# Reshaping a minibinder against a GNAT acetyltransferase

The target is a GNAT-family acetyltransferase from Lactobacillales.

Target sequence: MREKLKHAYQTERLVLAPVTIDDAPDMFEYASNPENAYYVFETNKTLEDTKDIIQKIFIENGLGKFGIFLNEKLIGTIYFLNLDDRNKSAELSYVLNKKFEGHGYATEAAIKLRDIFFTELEGERLYARHTFDNLKSMNLIARIGMKIEGTLRKSYCFHGRQVDLAIWSMTRDDL

Starting binder: SWYAEIADRNLAFIREAKAAGLTLDEGLAEFRRRNGLPSEAEAEALDDDRTDFVFAAFVALFQAPDDPDLFEGLRSVR

Predicted complex (target, then binder):
Amino acid sequence: MREKLKHAYQTERLVLAPVTIDDAPDMFEYASNPENAYYVFETNKTLEDTKDIIQKIFIENGLGKFGIFLNEKLIGTIYFLNLDDRNKSAELSYVLNKKFEGHGYATEAAIKLRDIFFTELEGERLYARHTFDNLKSMNLIARIGMKIEGTLRKSYCFHGRQVDLAIWSMTRDDL
Amino acid sequence: SWYAEIADRNLAFIREAKAAGLTLDEGLAEFRRRNGLPSEAEAEALDDDRTDFVFAAFVALFQAPDDPDLFEGLRSVR
């Protein structure tokens, strides 16, 4: 299972591959934009902030975490969180450079990772959470075939407010 | 807000669509037509917040039309 999470995968237009320190300038482009970071992570102030994130999150804890590459440019990341080998479940999460929105890239990447999870990783349950005003994430989650499971009431402290999360899931049988 | 109005219209229409035996895809297409909203192809090309909401909210409410926390969450979008 876990050895396959270190491979590069190809889609129609994209390569999903591990992130390296050399990708920091491309990541900094969107990670330093507050509108891009709003739902996902703390805005990076310097290129060194981005290099630190790559080192700690994508290299040292890089299992199941992929860069989204378009023509060798890193345009976002997509990854499994909360990988649970015993229960064969994971959470799907992503961020896309806003300059590359509107082309179906995030959906294309998410479909590939969904398919890898249920086939090559023998996963059983894939889920995702989002705040209700995160319309891009809600749309992607619905588009890849997840079903609404419910509302996690006041489960998330988001920009100083306690907000609800929607939770969606799909199982191997939904494919 | 526009989003709250769309959520209200979604829920009312979904009850009608299910009574008429429409699938999710058939219902969404009819909802778009009836409300003068972009078609599926037009919505994919636009990829904006409003077209994203129309699709995702319809999917969610079609699956769980009697979930009040879901409905209120969708209506709270600004």
């Amino acid at each position: 299972m876990r050895e396959k999470l270190k491979h590069a995968y190809q889609t129609e237009r994209l390569v999903l591959a591990p992130v390296t320190i050399d990708d920091a300038p491309d990541m900094f482009e969107y990670a330093s934009n507050p509108e891009n970071a709003y739902y996902v992570f703390e805005t990076n102030k310097t290129l060194e902030d981005t290099k630190d994130i790559i080192q700690k999150i994508f290299i040292e804890n890089g299992l199941g975490k992929f860069g989204i590459f378009l023509n060798e440019k890193l345009i976002g990341t997509i990854y499994f969180l909360n990988l649970d080998d015993r229960n064969k479940s994971a959470e799907l999460s992503y961020v896309l450079n806003k300059k590359f929105e509107g082309h179906g890239y995030a959906t294309e990447a998410a479909i590939k990772l969904r398919d890898i999870f249920f086939t090559e990783l023998e996963g059983e349950r894939l889920y995702a959470r989002h705040t209700f005003d995160n319309l891009k994430s809600m749309n992607l989650i619905a588009r890849i075939g997840m079903k609404i499971e419910g509302t996690l009431r006041k489960s998330y402290c988001f920009h100083g407010r306690q907000v609800d999360l929607a939770i969606w899931s799909m199982t191997r049988d939904d494919l | 807000s526009w989003y709250a109005e769309i959520a209200d219209r979604n829920l009312a229409f979904i009850r009608e669509a299910k009574a008429a035996g429409l699938t999710l895809d058939e219902g969404l297409a009819e909802f778009r037509r009836r409300n003068g909203l972009p078609s599926e192809a037009e919505a994919e090309a636009l990829d904006d917040d409003r077209t994203d909401f129309v699709f995702a909210a319809f999917v969610a409410l079609f699956q769980a039309p009697d979930d009040p926390d879901l409905f209120e969450g969708l209506r709270s979008v600004r």

All structures and binding effects here are model predictions, and experiments could show something different.

## Helix 4 and its neighbours

Round 1. What do F53I and F55H do to binding? In binder helix 4, Phe53 rests on the target's Leu135 and Met138, and Phe55 on its Ala142 and Arg143.

Prediction: They impair it severely. The model cannot place the binder with confidence. Smaller side chains, one of them polar, may cover this helical patch too poorly.

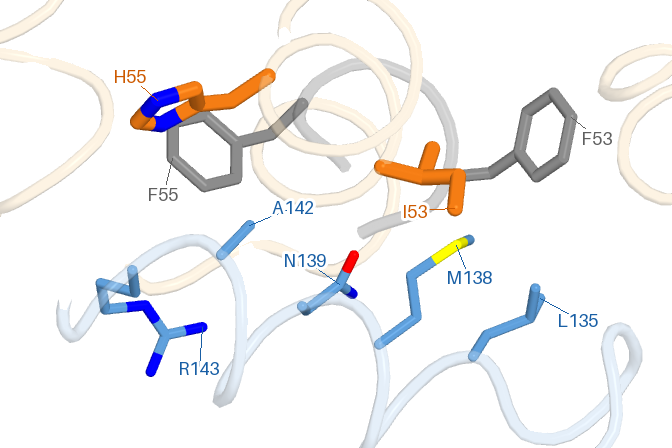
F53I and F55H near Leu135, Met138, Ala142 and Arg143, with old side chains gray, new ones orange and target residues blue. Only one of the repeated predictions is pictured each time, with dashes for its possible hydrogen bonds; the discussion ignores those that don't recur across predictions.

Round 2. Are D47R and L74Y beneficial, detrimental or neutral? The binder's loop residue Asp47 hydrogen-bonds to the target's Gly102 backbone and forms a salt bridge with Lys136. Leu74, in helix 5, lies against the target's Phe132 and Met138.

Prediction: Strongly detrimental. Tyr74 keeps the leucine's partners, but Arg47 gives up the aspartate's bonds and brings positive charge near the target's Arg143. The charge reversal is the likelier culprit.

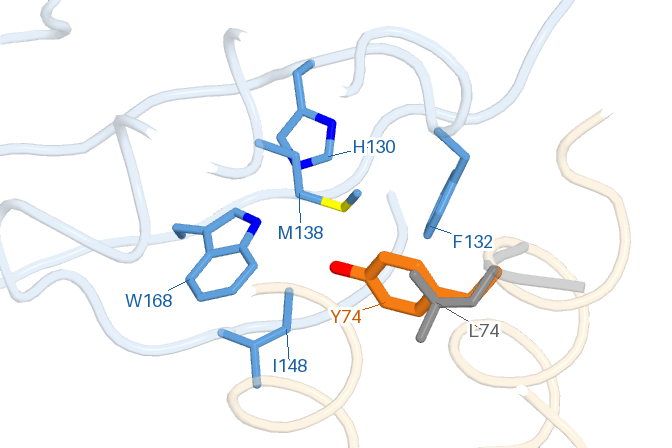
L74Y beside the target's Phe132 and Met138.

Round 3. What happens to binding if we go with D52L and F53M? In helix 4, Asp52 contacts the target's Leu135 and Asn139 and pairs with Lys136, while Phe53 covers Leu135 and Met138.

Prediction: It gets much weaker. Met53 reaches the same residues, but Leu52 only grazes the target, and the binder's Asp47 loses its hydrogen bonds. Leucine probably suits these polar surroundings badly.

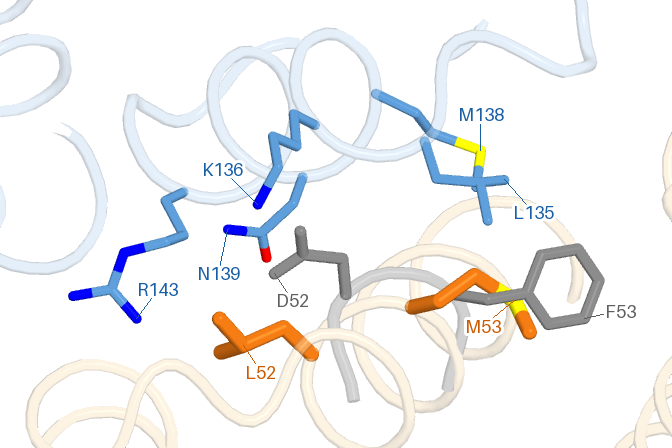
D52L and F53M near the target's Leu135, Lys136, Met138 and Asn139.

## Along helix 4 and into the next loop

Round 4. How do A64F and D67L affect binding? These binder loop residues only brush the target, Ala64 at Ile148 and Asp67 at Gly150.

Prediction: They impair it greatly. Phe64 settles on Ile148, and Leu67 skims the target's Glu149. The contacts do not explain the drop.

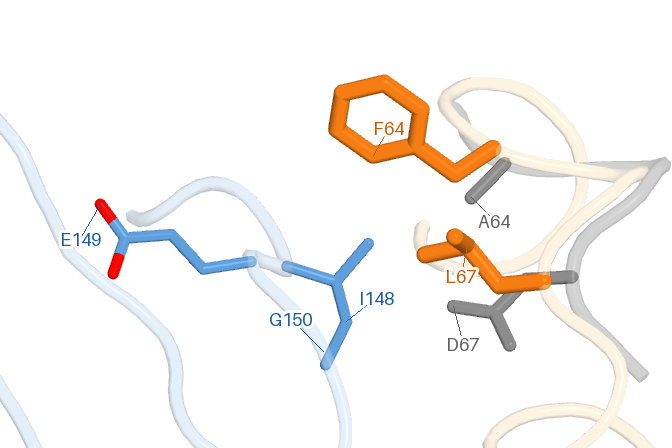
A64F and D67L beside the target's Ile148, Glu149 and Gly150.

Round 5. Which label fits E44D with F55W: beneficial, detrimental or neutral? Glu44, in binder helix 3, forms a salt bridge with the target's Arg143, and Phe55 leans on that arginine and Ala142.

Prediction: Detrimental, by a wide margin. Asp44 keeps the charge but loses the bridge, presumably for lack of reach. Trp55 adds contact with the target's Asn139, yet the binder's Val59 comes off Ala142, suggesting the larger ring crowds the site.

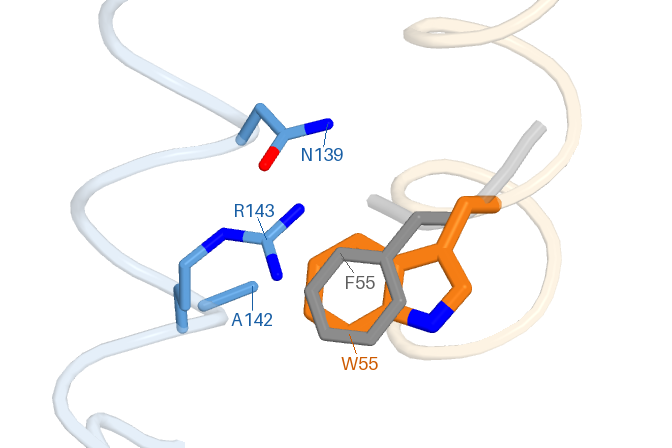
F55W against the target's Asn139, Ala142 and Arg143.

Round 6. What if we go with F53E and F55Q? These binder rings cover the target's Leu135 and Met138, and its Ala142 and Arg143, respectively.

Prediction: Binding gets far weaker. No reliable pose emerges. As in round 1, both phenylalanines go at once, and polar replacements are probably poor partners for this largely nonpolar patch.

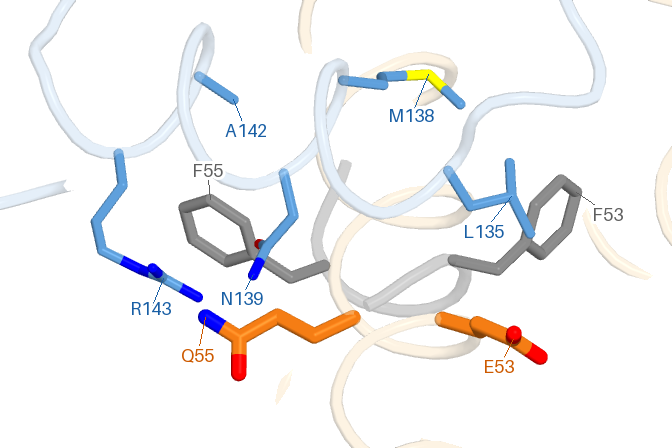
F53E and F55Q near the target's Leu135, Met138, Ala142 and Arg143.

Round 7. What do D52I and Q63F do to binding? Asp52 sits among the target's Leu135, Lys136 and Asn139. Further along helix 4, Gln63 touches the target's Lys147 and hydrogen-bonds to the Ile148 backbone.

Prediction: They impair it sharply. Ile52 retains only Asn139, Phe63 lies on Ile148 and Gly150 without the hydrogen bond, and the binder's Asp47 loses its bonds too. Packing alone seems unable to replace these polar links.

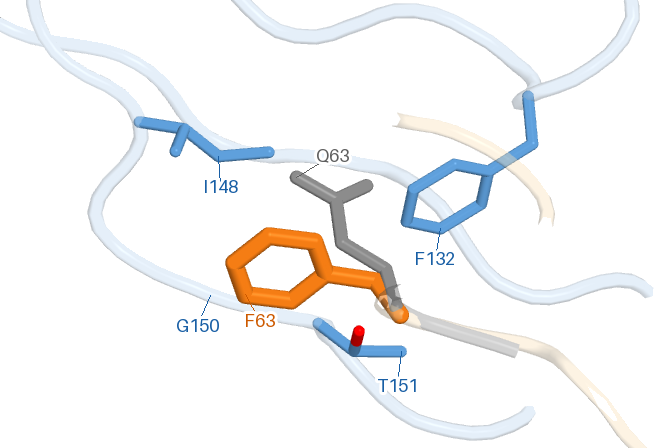
Q63F near the target's Ile148 and Gly150, with the old binder laid onto the new pose.

## Helices 3 and 4

Round 8. Are E40D, T51S and A56G beneficial, detrimental or neutral? The binder's Glu40 (helix 3) and Thr51 (helix 4) have no lasting target contact, while Ala56 rests on the target's Met138.

Prediction: Beneficial. This becomes the incumbent, the design later swaps build on. Asp40 grazes the target's Arg143, Ser51 its Asn139, and Gly56 its Met138, Ala142 and Trp168. The binder's Asp52 now also packs against Lys136. Smaller side chains may let the helices sit closer, though no single swap can be credited.

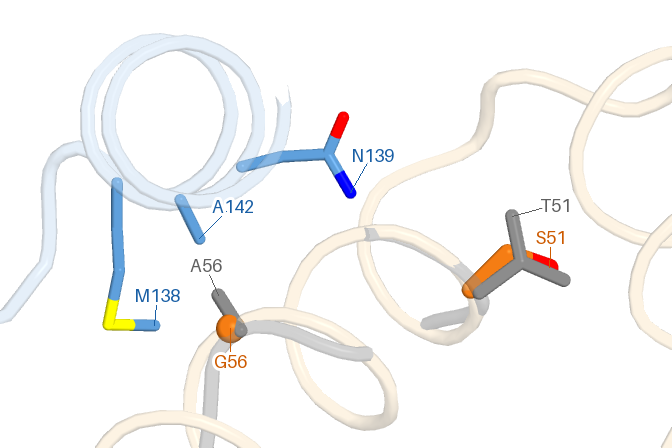
A56G and T51S facing the target's Met138, Asn139 and Ala142.

Round 9. What happens to binding with D52N and F55Y? Asp52 touches the target's Leu135, Lys136 and Asn139, with a salt bridge to the lysine. Phe55 lies on the target's Ala142 and Arg143.

Prediction: It improves. Both swaps join the incumbent. Asn52 keeps its neighbours and trades the salt bridge for a hydrogen bond to Asn139. Tyr55 holds the same contacts, and the binder's Glu44 gains packing on Arg143. Each swap largely preserves shape, which may let it adjust polarity without disturbing the fit.

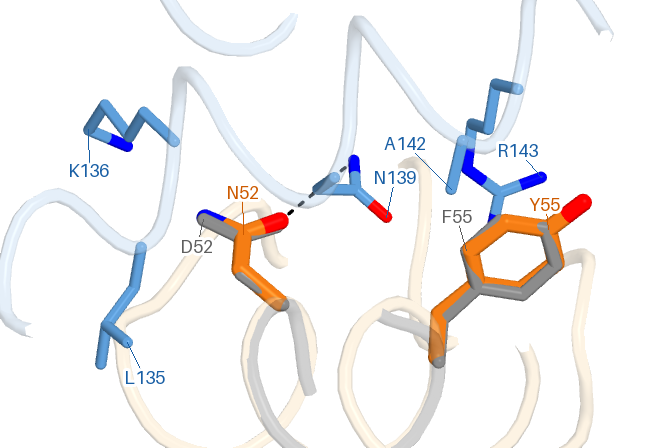
D52N and F55Y along the target's Leu135, Lys136, Asn139, Ala142 and Arg143.

Round 10. How do E44Q and A57K affect binding? Glu44 lies against the target's Arg143 and pairs with its charge. Ala57, in helix 4, just reaches the target's Met138.

Prediction: They impair it heavily. Gln44 still touches Arg143 but cannot form a salt bridge. Lys57 presses on Met138, and the binder's Asp47 loses its bonds to the target's Lys136. Less negative charge opposite a basic patch is a plausible cause, as is added bulk at 57.

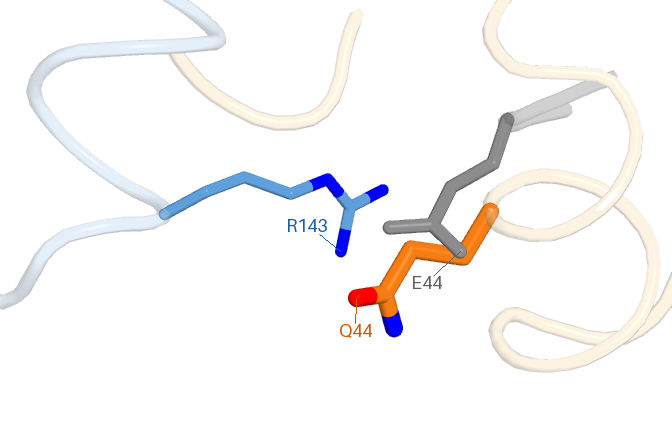
E44Q beside the target's Arg143.

Round 11. Which label fits L24M with A57S: beneficial, detrimental or neutral? Leu24, in binder helix 2, makes no steady target contact, and Ala57 skims the target's Met138.

Prediction: Neutral. The incumbent stays. Met24 remains off the interface and Ser57 touches just as lightly, so a small side chain seems tolerated at 57.

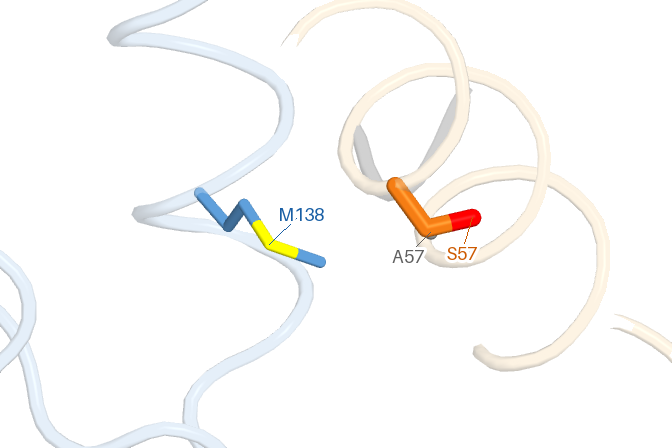
A57S near the target's Met138.

## The Asp47 loop and both ends of helix 4

Round 12. What if we go with D47R and N52M? Asp47 bonds to the target's Gly102 and Lys136, despite the like charge of nearby Glu101. Asn52 hydrogen-bonds to the target's Asn139.

Prediction: Binding gets much weaker. The model finds no pose it trusts. Arginine would be expected to repel Lys136, and methionine lacks asparagine's hydrogen-bonding amide.

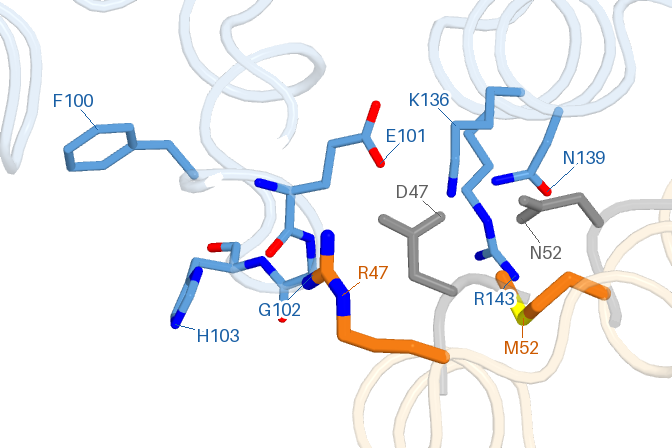
D47R and N52M near the target's Gly102, Lys136 and Asn139, with the variant laid onto the earlier design's pose.

Round 13. What do N52E and Q63F do to binding? Asn52 nestles against the target's Leu135, Lys136 and Asn139, and Gln63 bonds to its Ile148 backbone.

Prediction: They impair it badly. The binder shifts pose. Glu52 holds only Asn139, while Phe63 meets the target's Phe132, Ile148 and Gly150 without a hydrogen bond. Glutamate may be too long for position 52, although Q63F could also account for the loss.

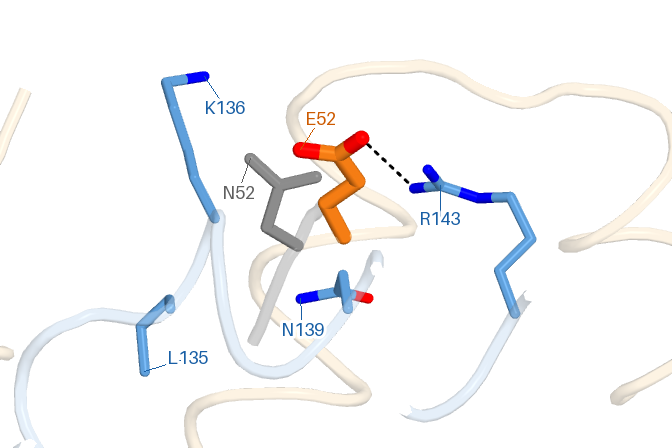
N52E near the target's Leu135, Lys136 and Asn139.

Round 14. Are A45L, A57L and Q63L beneficial, detrimental or neutral? The binder's Ala45 (helix 3) brushes the target's Gly102, Ala57 brushes Met138, and Gln63 holds Lys147 and Ile148.

Prediction: Very detrimental. Leu45 makes no steady contact, Leu57 adds none, and Leu63 only grazes Lys147. The binder's Tyr3, Val59 and Asp69 also lose packing. Like phenylalanine, leucine at 63 cannot hydrogen-bond to the target's strand, a likely contributor.

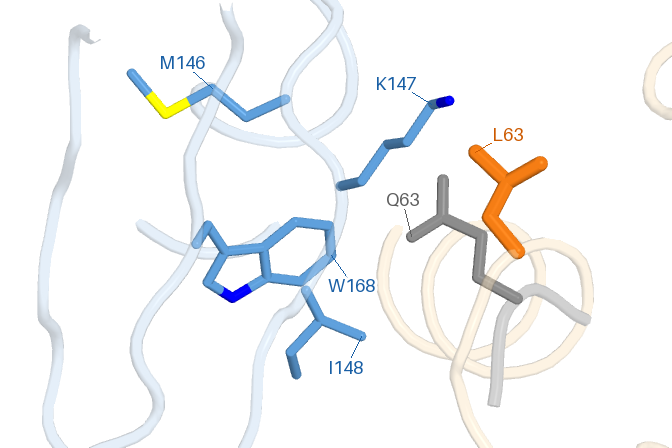
Q63L beside the target's Lys147 and Ile148.

Round 15. What happens to binding with D47Q and D49G? Asp47 links the target's Gly102 and Lys136, and Asp49, early in helix 4, rests on its Leu135.

Prediction: It weakens greatly. Gln47 keeps the Gly102 hydrogen bond but loses Lys136, and Gly49 scarcely reaches Leu135. The lost salt bridge may matter, and glycine could also loosen the helix.

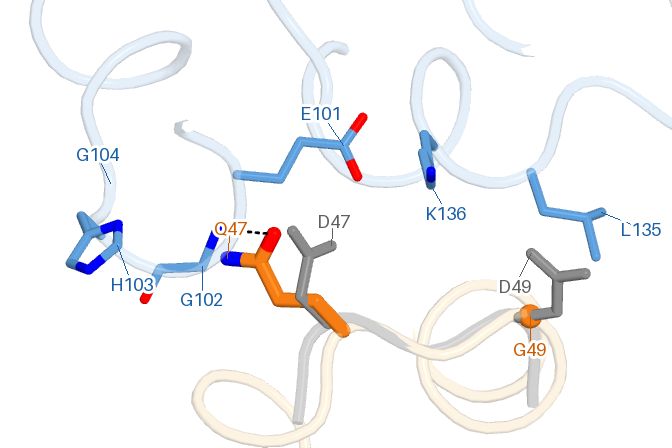
D47Q and D49G near the target's Gly102, Leu135 and Lys136.

## Helix 1 and the rim

Round 16. How do Y3F and N10Q affect binding? In binder helix 1, Tyr3 lies on the target's Leu135, while Asn10 has no steady target contact.

Prediction: They enhance it. Both enter the incumbent. Phe3 still covers Leu135, and Gln10 stays clear of the target. Dropping a hydroxyl beside leucine, or steadying the helix with glutamine, could help, but the unchanged contacts do not say.

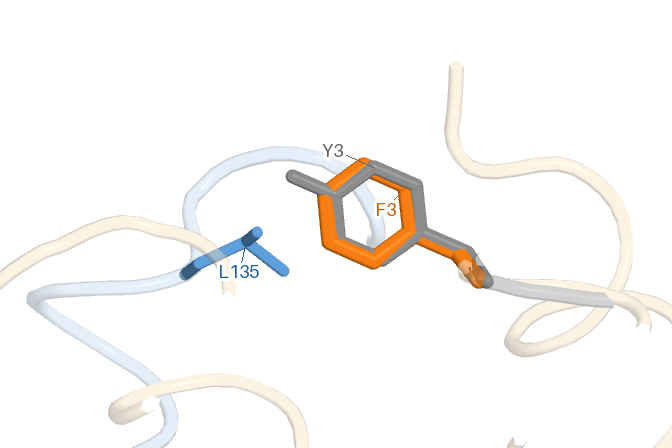
Y3F against the target's Leu135.

Round 17. Which label fits A41E with D48T: beneficial, detrimental or neutral? Neither Ala41, in binder helix 3, nor the loop residue Asp48 has a lasting target contact.

Prediction: Neutral. The incumbent stays. Glu41 and Thr48 also remain off the target, which probably explains why so little changes.

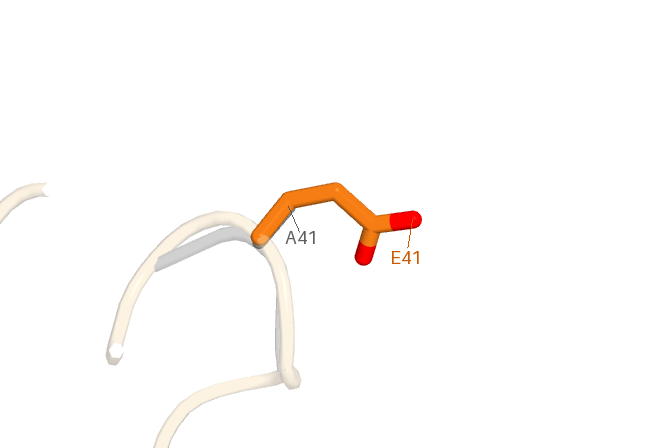
A41E, with no target residue close enough to draw.

## What this target wants from a binder

The best design is the round 16 incumbent, carrying Y3F, N10Q, E40D, T51S, D52N, F55Y and A56G. Its interface is confidently modelled, and it is predicted to bind far better than the starting binder.

Final binder: SWFAEIADRQLAFIREAKAAGLTLDEGLAEFRRRNGLPSDAEAEALDDDRSNFVYGAFVALFQAPDDPDLFEGLRSVR

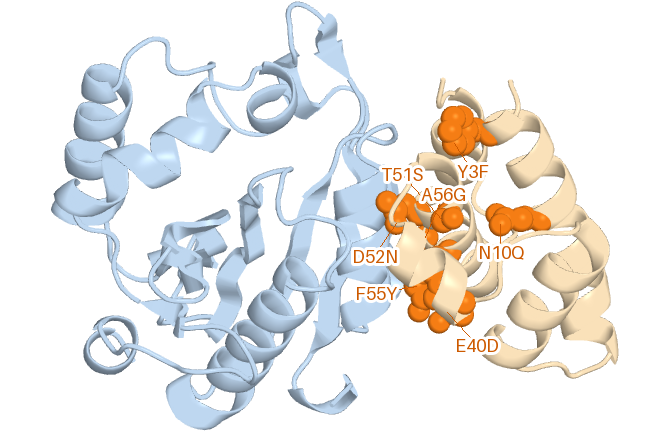
The whole final complex, with the target pale blue, the binder pale orange and side chains that differ from the start as orange spheres.

Because swaps always came in groups, preferences at single positions are inferences. The predictions favor nonpolar cover for the target's hydrophobic face: binder Phe3, Phe53 and Val77 on Leu135, Val59 and Ala60 on Trp168, and Leu70 and Leu74 on Phe132. They favor a tyrosine or phenylalanine at 55, over the target's Ala142 and Arg143, and small residues at 56 and 57.

Around that core, they favor polar side chains of the appropriate length. Binder Asp40 and Glu44 pair with the target's Arg143, and Asp47 with its Lys136 and Gly102. Asn52 hydrogen-bonds to the target's Asn139, and Gln63 to its Ile148 backbone.

The predictions argue against removing negative charge at 44 or 47, shortening Glu44, replacing both rings at 53 and 55 with smaller or polar side chains, and putting hydrophobic residues at 52 or 63.